The starting design is a 72-residue minibinder against a dienelactone hydrolase family protein from Pseudoalteromonas.

The target sequence, possibly one domain of the protein, is: MNYIILSDIHGDTSYLRQFGERLQGRVEYLTPYSRIDLNTKLPSESQYEFFKRVSSLDVYFESALNKLKQSHSPVSVIGFSVGATVAWRLAALDLPTLNQCIGVFGSRIRDYLYIKPVKPTVLLFSNEEHYFSTDVLESNLVKKLQLAMPHDDIKTIADDGILSKTIFSVVKR

The binder starts as: MIDVTEEDLEELGLVKVSDDEGILVFILQKGDVELVFDFDRNELYANFKKVPVPPEVRTKDDLRDFIRKNLL

Modelled complex:
Amino acid sequence: MNYIILSDIHGDTSYLRQFGERLQGRVEYLTPYSRIDLNTKLPSESQYEFFKRVSSLDVYFESALNKLKQSHSPVSVIGFSVGATVAWRLAALDLPTLNQCIGVFGSRIRDYLYIKPVKPTVLLFSNEEHYFSTDVLESNLVKKLQLAMPHDDIKTIADDGILSKTIFSVVKR
Amino acid sequence: MIDVTEEDLEELGLVKVSDDEGILVFILQKGDVELVFDFDRNELYANFKKVPVPPEVRTKDDLRDFIRKNLL
Repeated sequence: MNYIILSDIHGDTSYLRQFGERLQGRVEYLTPYSRIDLNTKLPSESQYEFFKRVSSLDVYFESALNKLKQSHSPVSVIGFSVGATVAWRLAALDLPTLNQCIGVFGSRIRDYLYIKPVKPTVLLFSNEEHYFSTDVLESNLVKKLQLAMPHDDIKTIADDGILSKTIFSVVKR
Repeated sequence: MIDVTEEDLEELGLVKVSDDEGILVFILQKGDVELVFDFDRNELYANFKKVPVPPEVRTKDDLRDFIRKNLL
């Protein structure tokens, strides 16, 4: 199986790479940023302020969509944080090679509750997303898992812990 | 639109919760009621349900009175 991992706002991190190395197949990594963007971050700027200045959910979505349109083999998308929101939006598109979308702790999914996936989708929600995750409708294509952990536990996916094991348990082969 | 600042929400007793993805919510747990104010969406939740807030609720004082009267 081929995978596209959609990073959080931190981009190409060691914890994301270590997670992806445990997937059985070819893994490609996408981030919200170009190389040029990365050189423009201001010292006083939070990572989220930087993301909003040089990118957006729409820019990231279009980048991921273009990557998927270039795929000639079945691909599963695993998105983290802002990448989870992008994965959620991609799941509504009937893309021939899209096999499955998995969204991990997508807090901005609350802006896209109207999305109706046409591809198999699994959403994991942290403590911080729980207040709105009840508004996400389950279906034969959409499954939700509410986890009792903070959003920042995304960084633990490097380890063989509860979060990474849960993701692997829902990956479709 | 409820015209409140982060400081206003803290003065009302709500606790700021944020993450590295820019989620910004203000939470109050009082008895069996959990209130969440979603700052970016200007939305109020009680016990995991969105609360319909009338358009005349605009100020900090309006919000305080609305919460006390209807949710607590």

None of the binders here has been made or tested, so all structures and binding effects are predictions. The binder lays its strands against target Tyr131, touching it with Val25, Val36, Asp38 and Tyr45. Nearby, binder Asp38, Asp40 and Arg41 form salt bridges with a charged patch made of target Arg108, Arg110 and Asp111. From the binder's loops, Glu21 reaches target Ser81 and Val82, and Phe48 rests on target His130. Each variant is built from and compared with the best design so far, called the reference, which is initially the starting design.

Is changing valine 36 to methionine, at a strand position touching target Tyr131, predicted to make the binder bind better?

No, it is predicted to bind worse, and valine stays. The variant has no reliable placement on the target, so contacts cannot explain the loss. Methionine may simply be too long for the space beside the ring.

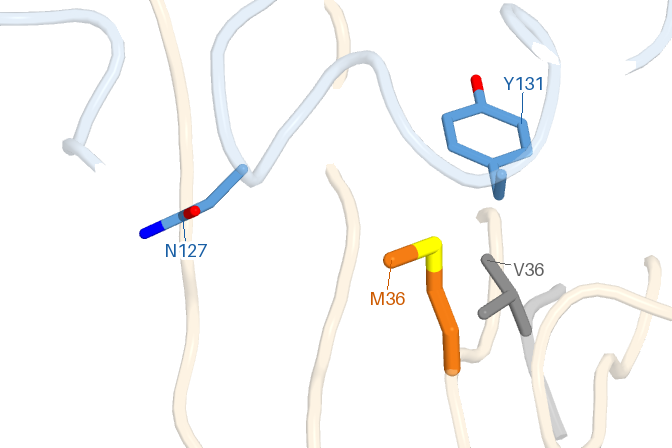
Valine 36 to methionine is shown near target Asn127 and Tyr131, with the old side chain gray, the new one orange and target residues blue. In every panel, a dashed line is a polar contact in that particular model; the discussion ignores those that don't recur across predictions.

Would valine 36 to asparagine, at the same contact with target Tyr131, be expected to bind better or worse than the reference?

Better, by prediction, and this becomes the reference. Asn36 still lies against the tyrosine. Elsewhere, binder Val17 now meets target Glu128 and binder Phe48 meets target Tyr131, while binder Asp20 leaves target His10 and binder Glu21 leaves target His151. Asparagine is shorter than methionine, and the gain may reflect a resettling of the interface more than any need for polarity here.

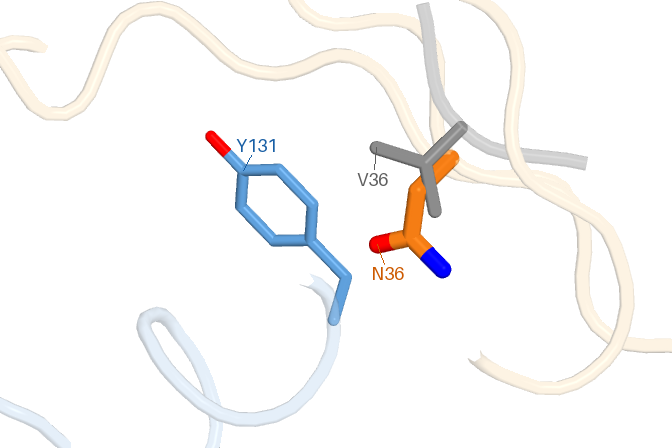
Valine 36 to asparagine is shown beside target Tyr131.

How does arginine 41 to glutamate look for modelled binding, given that this loop arginine leans on target Arg110 and forms a salt bridge with target Asp111?

Very poor: predicted binding deteriorates sharply, and arginine stays. No dependable bound arrangement emerges. Reversing the charge probably turns attraction to target Asp111 into repulsion, which the neighboring target arginines do not offset.

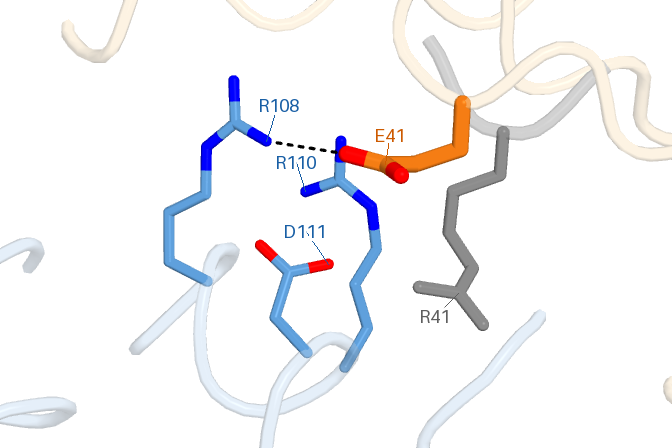
Arginine 41 to glutamate is shown with target Arg108, Arg110 and Asp111.

Is the binder improved by combining valine 17 to alanine, glycine 22 to asparagine, valine 25 to alanine and aspartate 40 to valine? In the reference, the valines touch target Glu128 and Tyr131 respectively, the glycine grazes target Tyr48, and the aspartate pairs with target Arg108.

It appears not; computed binding is far worse, and the set is dropped. The model cannot place this variant with confidence. Trimming nonpolar contacts while removing a salt bridge could explain that, but no single mutation can be blamed.

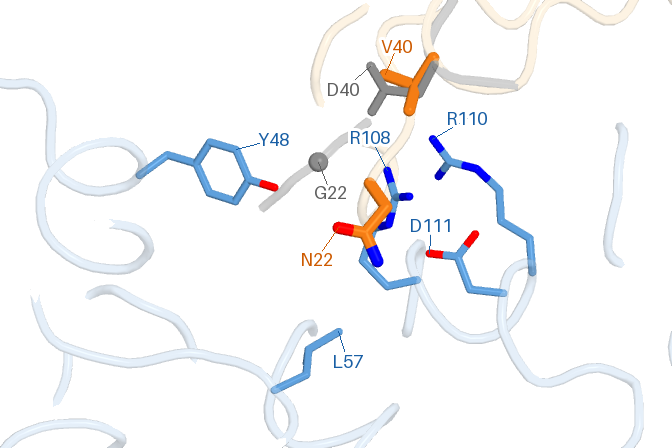
Glycine 22 to asparagine and aspartate 40 to valine are overlaid on the reference pose near target Tyr48, Leu57, Arg108, Arg110 and Asp111.

Would valine 25 to glycine, at a strand position lying against target Tyr131, be expected to disrupt binding?

Yes, modelled binding weakens, so valine is kept. Gly25 makes no lasting contact with the target, and binder Val17 loses target Glu128. New hydrogen bonds from binder Asp19 to target His151 and from binder Asp20 to target His10 do not compensate. The likely cost is lost nonpolar cover for the tyrosine, and glycine may also loosen the strand.

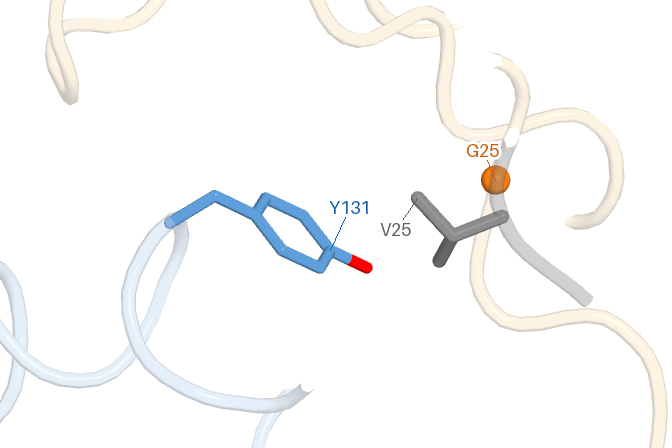
Valine 25 to glycine is shown beside target Tyr131.

Consider arginine 41 to proline, replacing the side chain that meets target Arg110 and Asp111. Does it raise, lower or preserve computed binding?

It lowers predicted binding greatly, and the reference stands. No trustworthy pose is found. Proline cannot form the salt bridge, and its ring restricts the backbone, which may distort the loop as well.

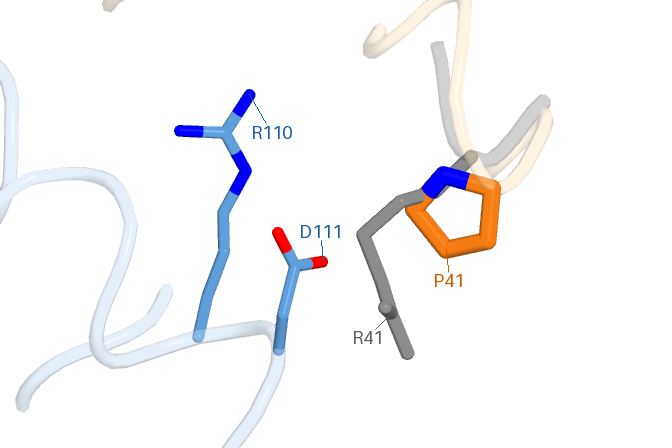
Arginine 41 to proline is overlaid on the reference pose beside target Arg110 and Asp111.

Does glycine 22 to lysine, where the binder only brushes target Tyr48, improve predicted binding?

No, the variant is expected to bind worse, and glycine stays. Lys22 does settle against the tyrosine, and binder Asp19 gains a hydrogen bond to target His151, so the contacts do not explain the decline. Perhaps the start of this strand needs glycine's backbone freedom.

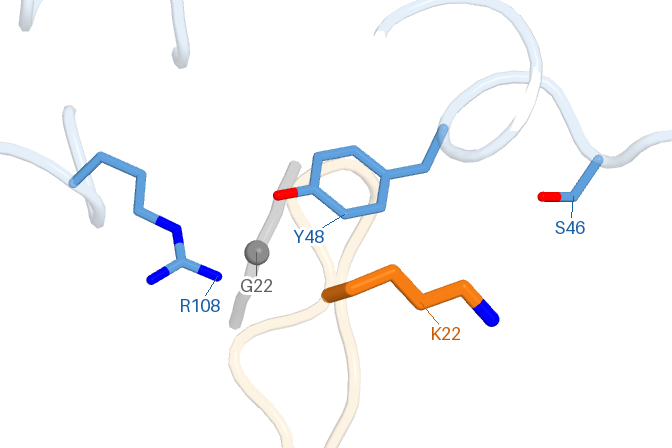
Glycine 22 to lysine is shown with target Ser46, Tyr48 and Arg108.

Would a variant with aspartate 20 to histidine, glutamate 21 to histidine, isoleucine 23 to histidine and aspartate 40 to glycine be expected to bind better or worse? Beforehand, binder Asp20 touches target Ile9, Glu21 hydrogen-bonds to target Ser81 and the backbone of target Val82, Ile23 just reaches target Arg110, and Asp40 pairs with target Arg108.

Far worse than the reference, by prediction, and nothing is carried forward. The variant finds no convincing position on the target. Losing acidic groups and crowding in rings are both plausible causes, but their effects cannot be separated.

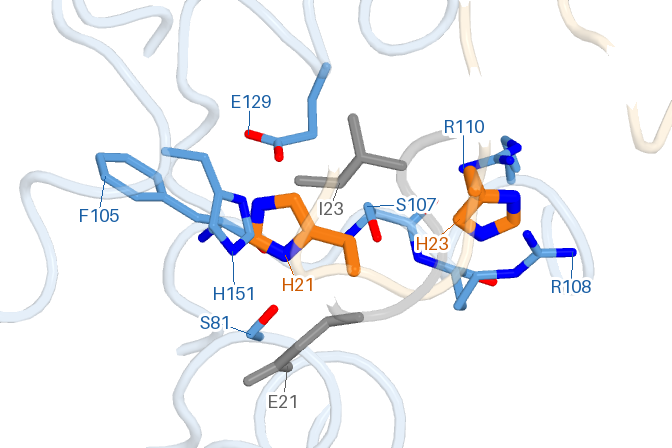
Glutamate 21 to histidine and isoleucine 23 to histidine are overlaid on the reference pose near target residues including Ser81, Ser107, Arg108 and Arg110.

How does glutamate 21 to leucine look, given the glutamate's hydrogen bonds to target Ser81 and the backbone of target Val82?

Unremarkable, with computed binding about the same, so the reference keeps glutamate. Leu21 nestles among target Tyr48, Phe51, Leu57, Val82 and Arg108, and its backbone hydrogen-bonds to that tyrosine. Nonpolar packing seems to repay the lost polar bonds, suggesting that this region can be engaged in either way.

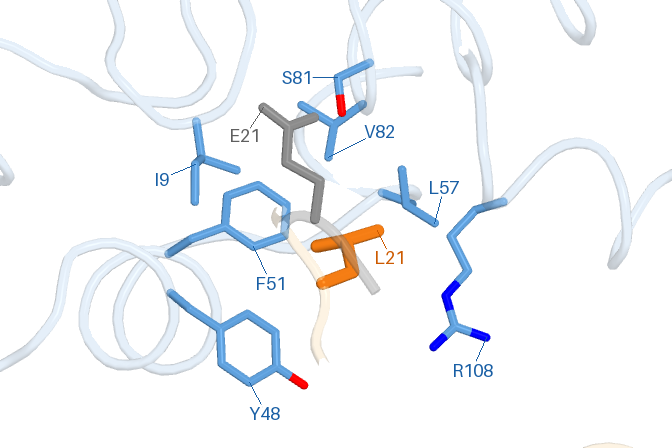
Glutamate 21 to leucine is shown among target residues including Tyr48, Phe51, Leu57, Ser81 and Val82.

Is the binder improved by aspartate 38 to leucine? This strand aspartate forms a salt bridge with target Arg110 and both touches and hydrogen-bonds to target Tyr131.

It appears not; predicted binding worsens greatly, and aspartate stays. The bound pose becomes uncertain. Leucine has a similar branched shape but can make neither polar interaction, which suggests that filling this space is not enough.

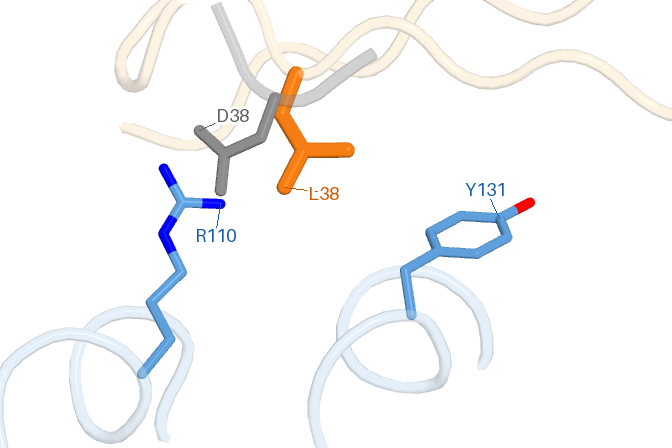
Aspartate 38 to leucine is shown with target Arg110 and Tyr131.

Would isoleucine 23 to valine, asparagine 36 to valine, aspartate 40 to glutamine and phenylalanine 48 to histidine together be expected to disrupt binding? In the reference, Ile23 skims target Arg110, Asn36 touches target Tyr131, and Asp40 pairs with target Arg108. Binder Phe48 rests on target His130 and Tyr131, with a backbone hydrogen bond to target Thr134.

No, they enhance modelled binding, and the variant becomes the reference. Val23 fits against target Ser107, Arg108 and Arg110, Val36 keeps the tyrosine contact, and Gln40 hydrogen-bonds to target Arg110. His48 retains the phenylalanine's contacts and adds a hydrogen bond to target His130. Binder Glu21 also gains contact with target Gly106 and Ser107, while binder Val17 leaves target Glu128. Closer seating and new hydrogen bonds may account for the gain, but the credit belongs to the set, including its return to the original valine at position 36.

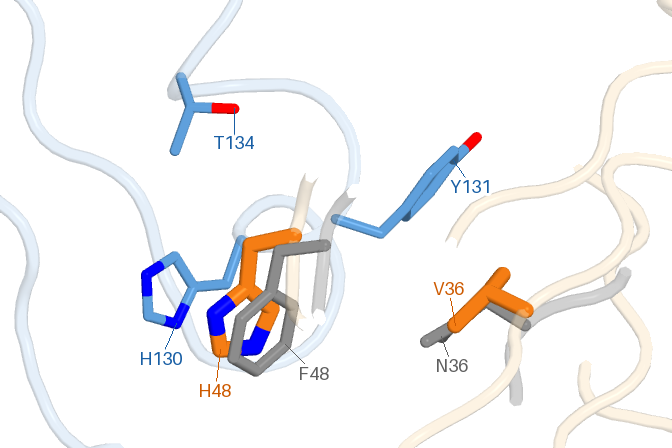
Phenylalanine 48 to histidine and asparagine 36 to valine are shown with target His130, Tyr131 and Thr134.

Consider aspartate 19 to leucine, at a strand position that hydrogen-bonds to target Ser107 and lies near target Glu129. Does it raise, lower or preserve computed binding?

It raises predicted binding, and the mutation joins the reference. Leu19 lies against target Glu128 and His151. Removing a negative charge near the target's glutamates probably relieves repulsion, and together with the new packing this seems to outweigh the lost hydrogen bond.

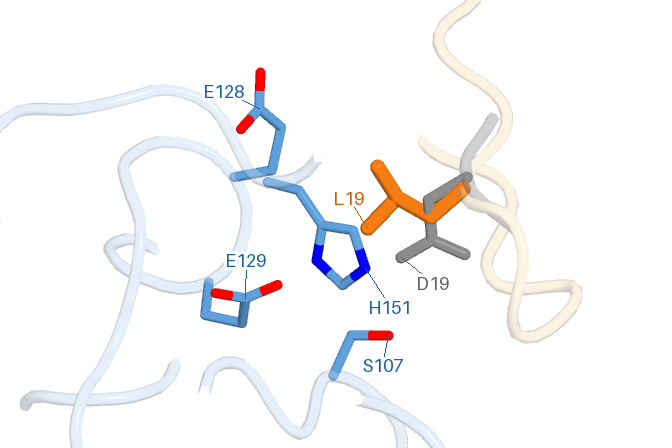
Aspartate 19 to leucine is shown with target Ser107, Glu128, Glu129 and His151.

Does valine 23 to glutamine, at the strand position tucked against target Ser107, Arg108 and Arg110, strengthen modelled binding?

No, the variant is predicted to bind far worse, and valine stays. Gln23 hydrogen-bonds to target Ser107 and Tyr131 but keeps close packing only with target Arg110. A buried amide must give up its bonds to water, so the new bonds may bring too little to replace a compact nonpolar fit.

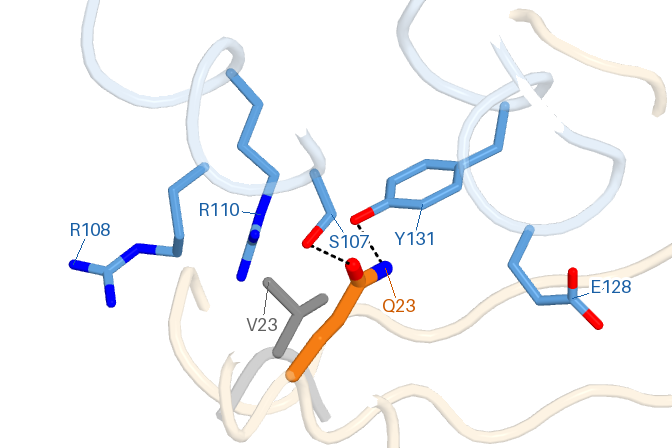
Valine 23 to glutamine is shown with target Ser107, Arg108, Arg110, Glu128 and Tyr131.

Would arginine 41 to alanine, at the contact with target Arg110 and Asp111, be predicted to bind better or worse than the reference?

Much worse, as computed, so arginine is retained. Ala41 hardly reaches target Arg110, and the salt bridge is gone. Binder Asp20 also loses its hydrogen bonds to target Ser81 and His151, although the backbone of binder Gly22 gains one to target Arg108. Since alanine brings neither glutamate's charge nor proline's rigidity, the common cause is probably the loss of arginine's reach and positive charge.

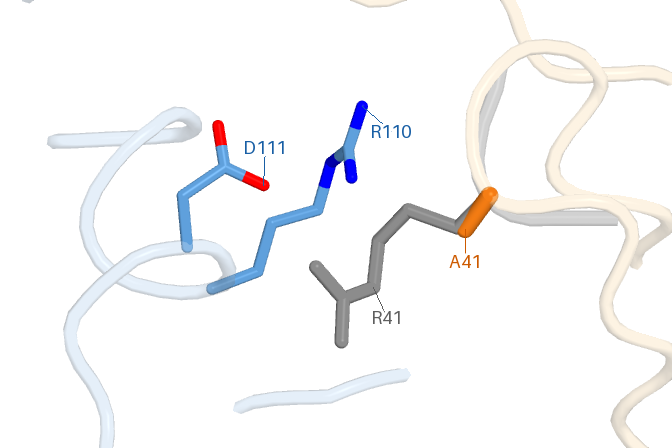
Arginine 41 to alanine is shown with target Arg110 and Asp111.

How does valine 25 to isoleucine look for modelled binding, at this strand's contact with target Tyr131?

Promising: predicted binding improves, and this becomes the reference. Ile25 touches the same tyrosine, while binder Glu21 loses a hydrogen bond from its backbone to target Arg108. Isoleucine keeps valine's strand-friendly branching and adds a carbon that may cover the ring more fully, consistent with the decline seen for glycine.

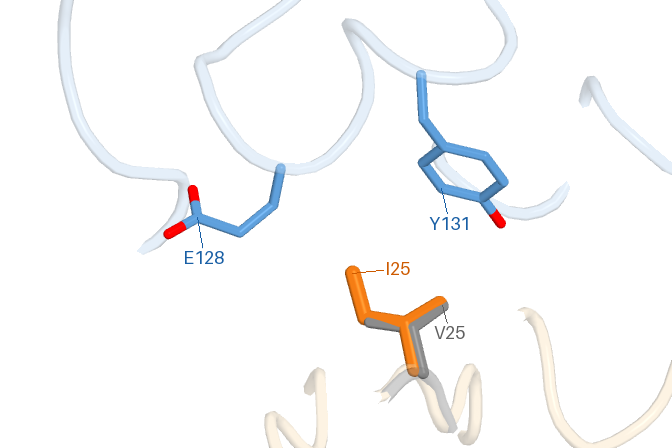
Valine 25 to isoleucine is shown with target Glu128 and Tyr131.

Is the binder improved by tyrosine 45 to glutamate, at another strand position resting on target Tyr131?

It appears not; modelled binding falls steeply, and tyrosine stays. Glu45 loses the ring contact and sits near the like-charged target Asp135. Binder Lys49 gains a salt bridge with that aspartate, but binder His48 loses its backbone bond to target Thr134. Lost aromatic packing and added repulsion probably both contribute.

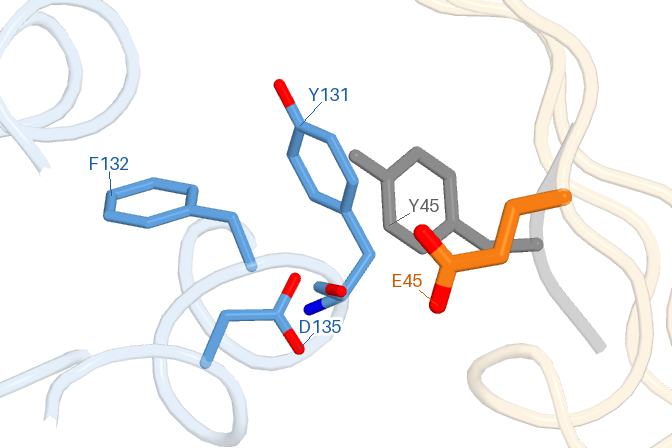
Tyrosine 45 to glutamate is shown with target Tyr131, Phe132 and Asp135.

Would leucine 19 to valine, glutamate 21 to serine, valine 23 to isoleucine and aspartate 38 to glutamate together be predicted to disrupt binding? In the reference, Leu19 touches target Glu128 and His151, and Glu21 hydrogen-bonds to target Ser81, Ser107 and nearby backbone. Binder Val23 meets target Ser107 and Arg110, while binder Asp38 links target Arg110 and Tyr131.

Yes, expected binding is weaker, and the reference stands. Val19 keeps the same partners and Ile23 adds target Arg108. Ser21 bonds to target Ser107 and, through its backbone, target Arg108, but no longer reaches target Ser81 or Val82. Glu38 keeps the salt bridge and loses the hydrogen bond to the tyrosine. Binder Gln40 also loses its bond to target Arg110, while binder Val17 and Ile25 gain contact with target Glu128. A thinner hydrogen-bond network may be responsible, though no mutation is isolated.

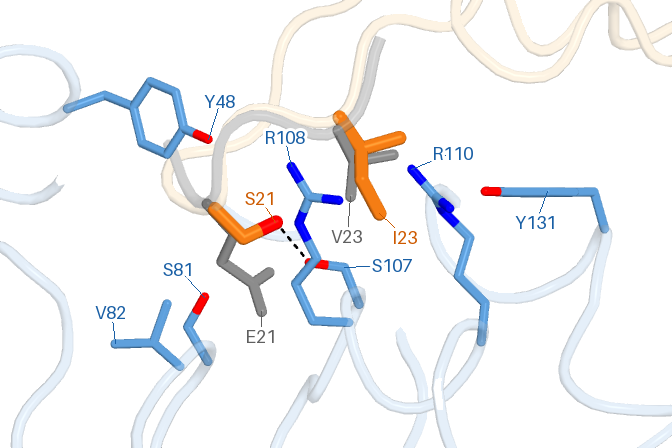
Glutamate 21 to serine and valine 23 to isoleucine are shown among target residues including Ser81, Val82, Ser107, Arg108 and Arg110.

Which design comes out best overall?

It is the one carrying aspartate 19 to leucine, isoleucine 23 to valine, valine 25 to isoleucine, aspartate 40 to glutamine and phenylalanine 48 to histidine. It is predicted to bind far better than the starting design, with a confidently modelled interface.

Its sequence is: MIDVTEEDLEELGLVKVSLDEGVLIFILQKGDVELVFDFQRNELYANHKKVPVPPEVRTKDDLRDFIRKNLL

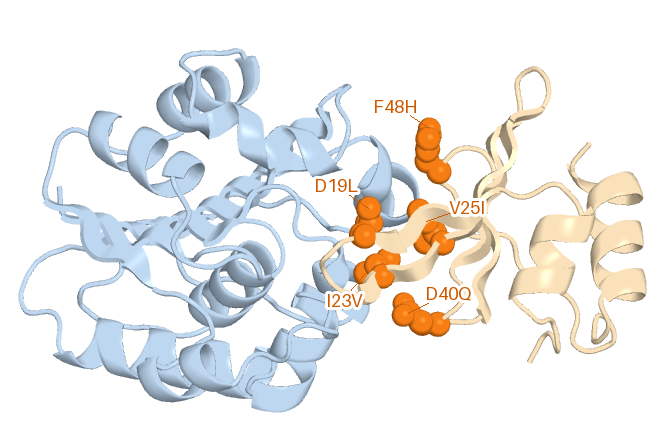
The whole final complex is shown with the target pale blue, the binder pale orange and the side chains that differ from the start as orange spheres.

What does this target want from a binder?

The predictions favor surrounding target Tyr131 with isoleucine at binder position 25, tyrosine at 45 and a compact residue, valine or asparagine, at 36. At the charged patch they favor binder Asp38, linking target Arg110 and Tyr131, and binder Arg41, pairing with target Asp111. Small nonpolar valine suits binder position 23, and leucine suits 19, beside the target's glutamates. Binder position 21 accepts either a hydrogen-bonding glutamate or a well-packed leucine. Binder Gln40 and His48 supply hydrogen bonds, though their support comes only from a combined variant.

The predictions argue against replacing the binder's Arg41, removing the side chain at 25, or placing methionine at 36, lysine at 22, glutamine at 23 or leucine at 38. They also disfavor acids at binder positions 19 and 45, where the target is already negative nearby. Throughout, they reward a side chain whose size and charge suit its surroundings more reliably than one that merely adds contacts.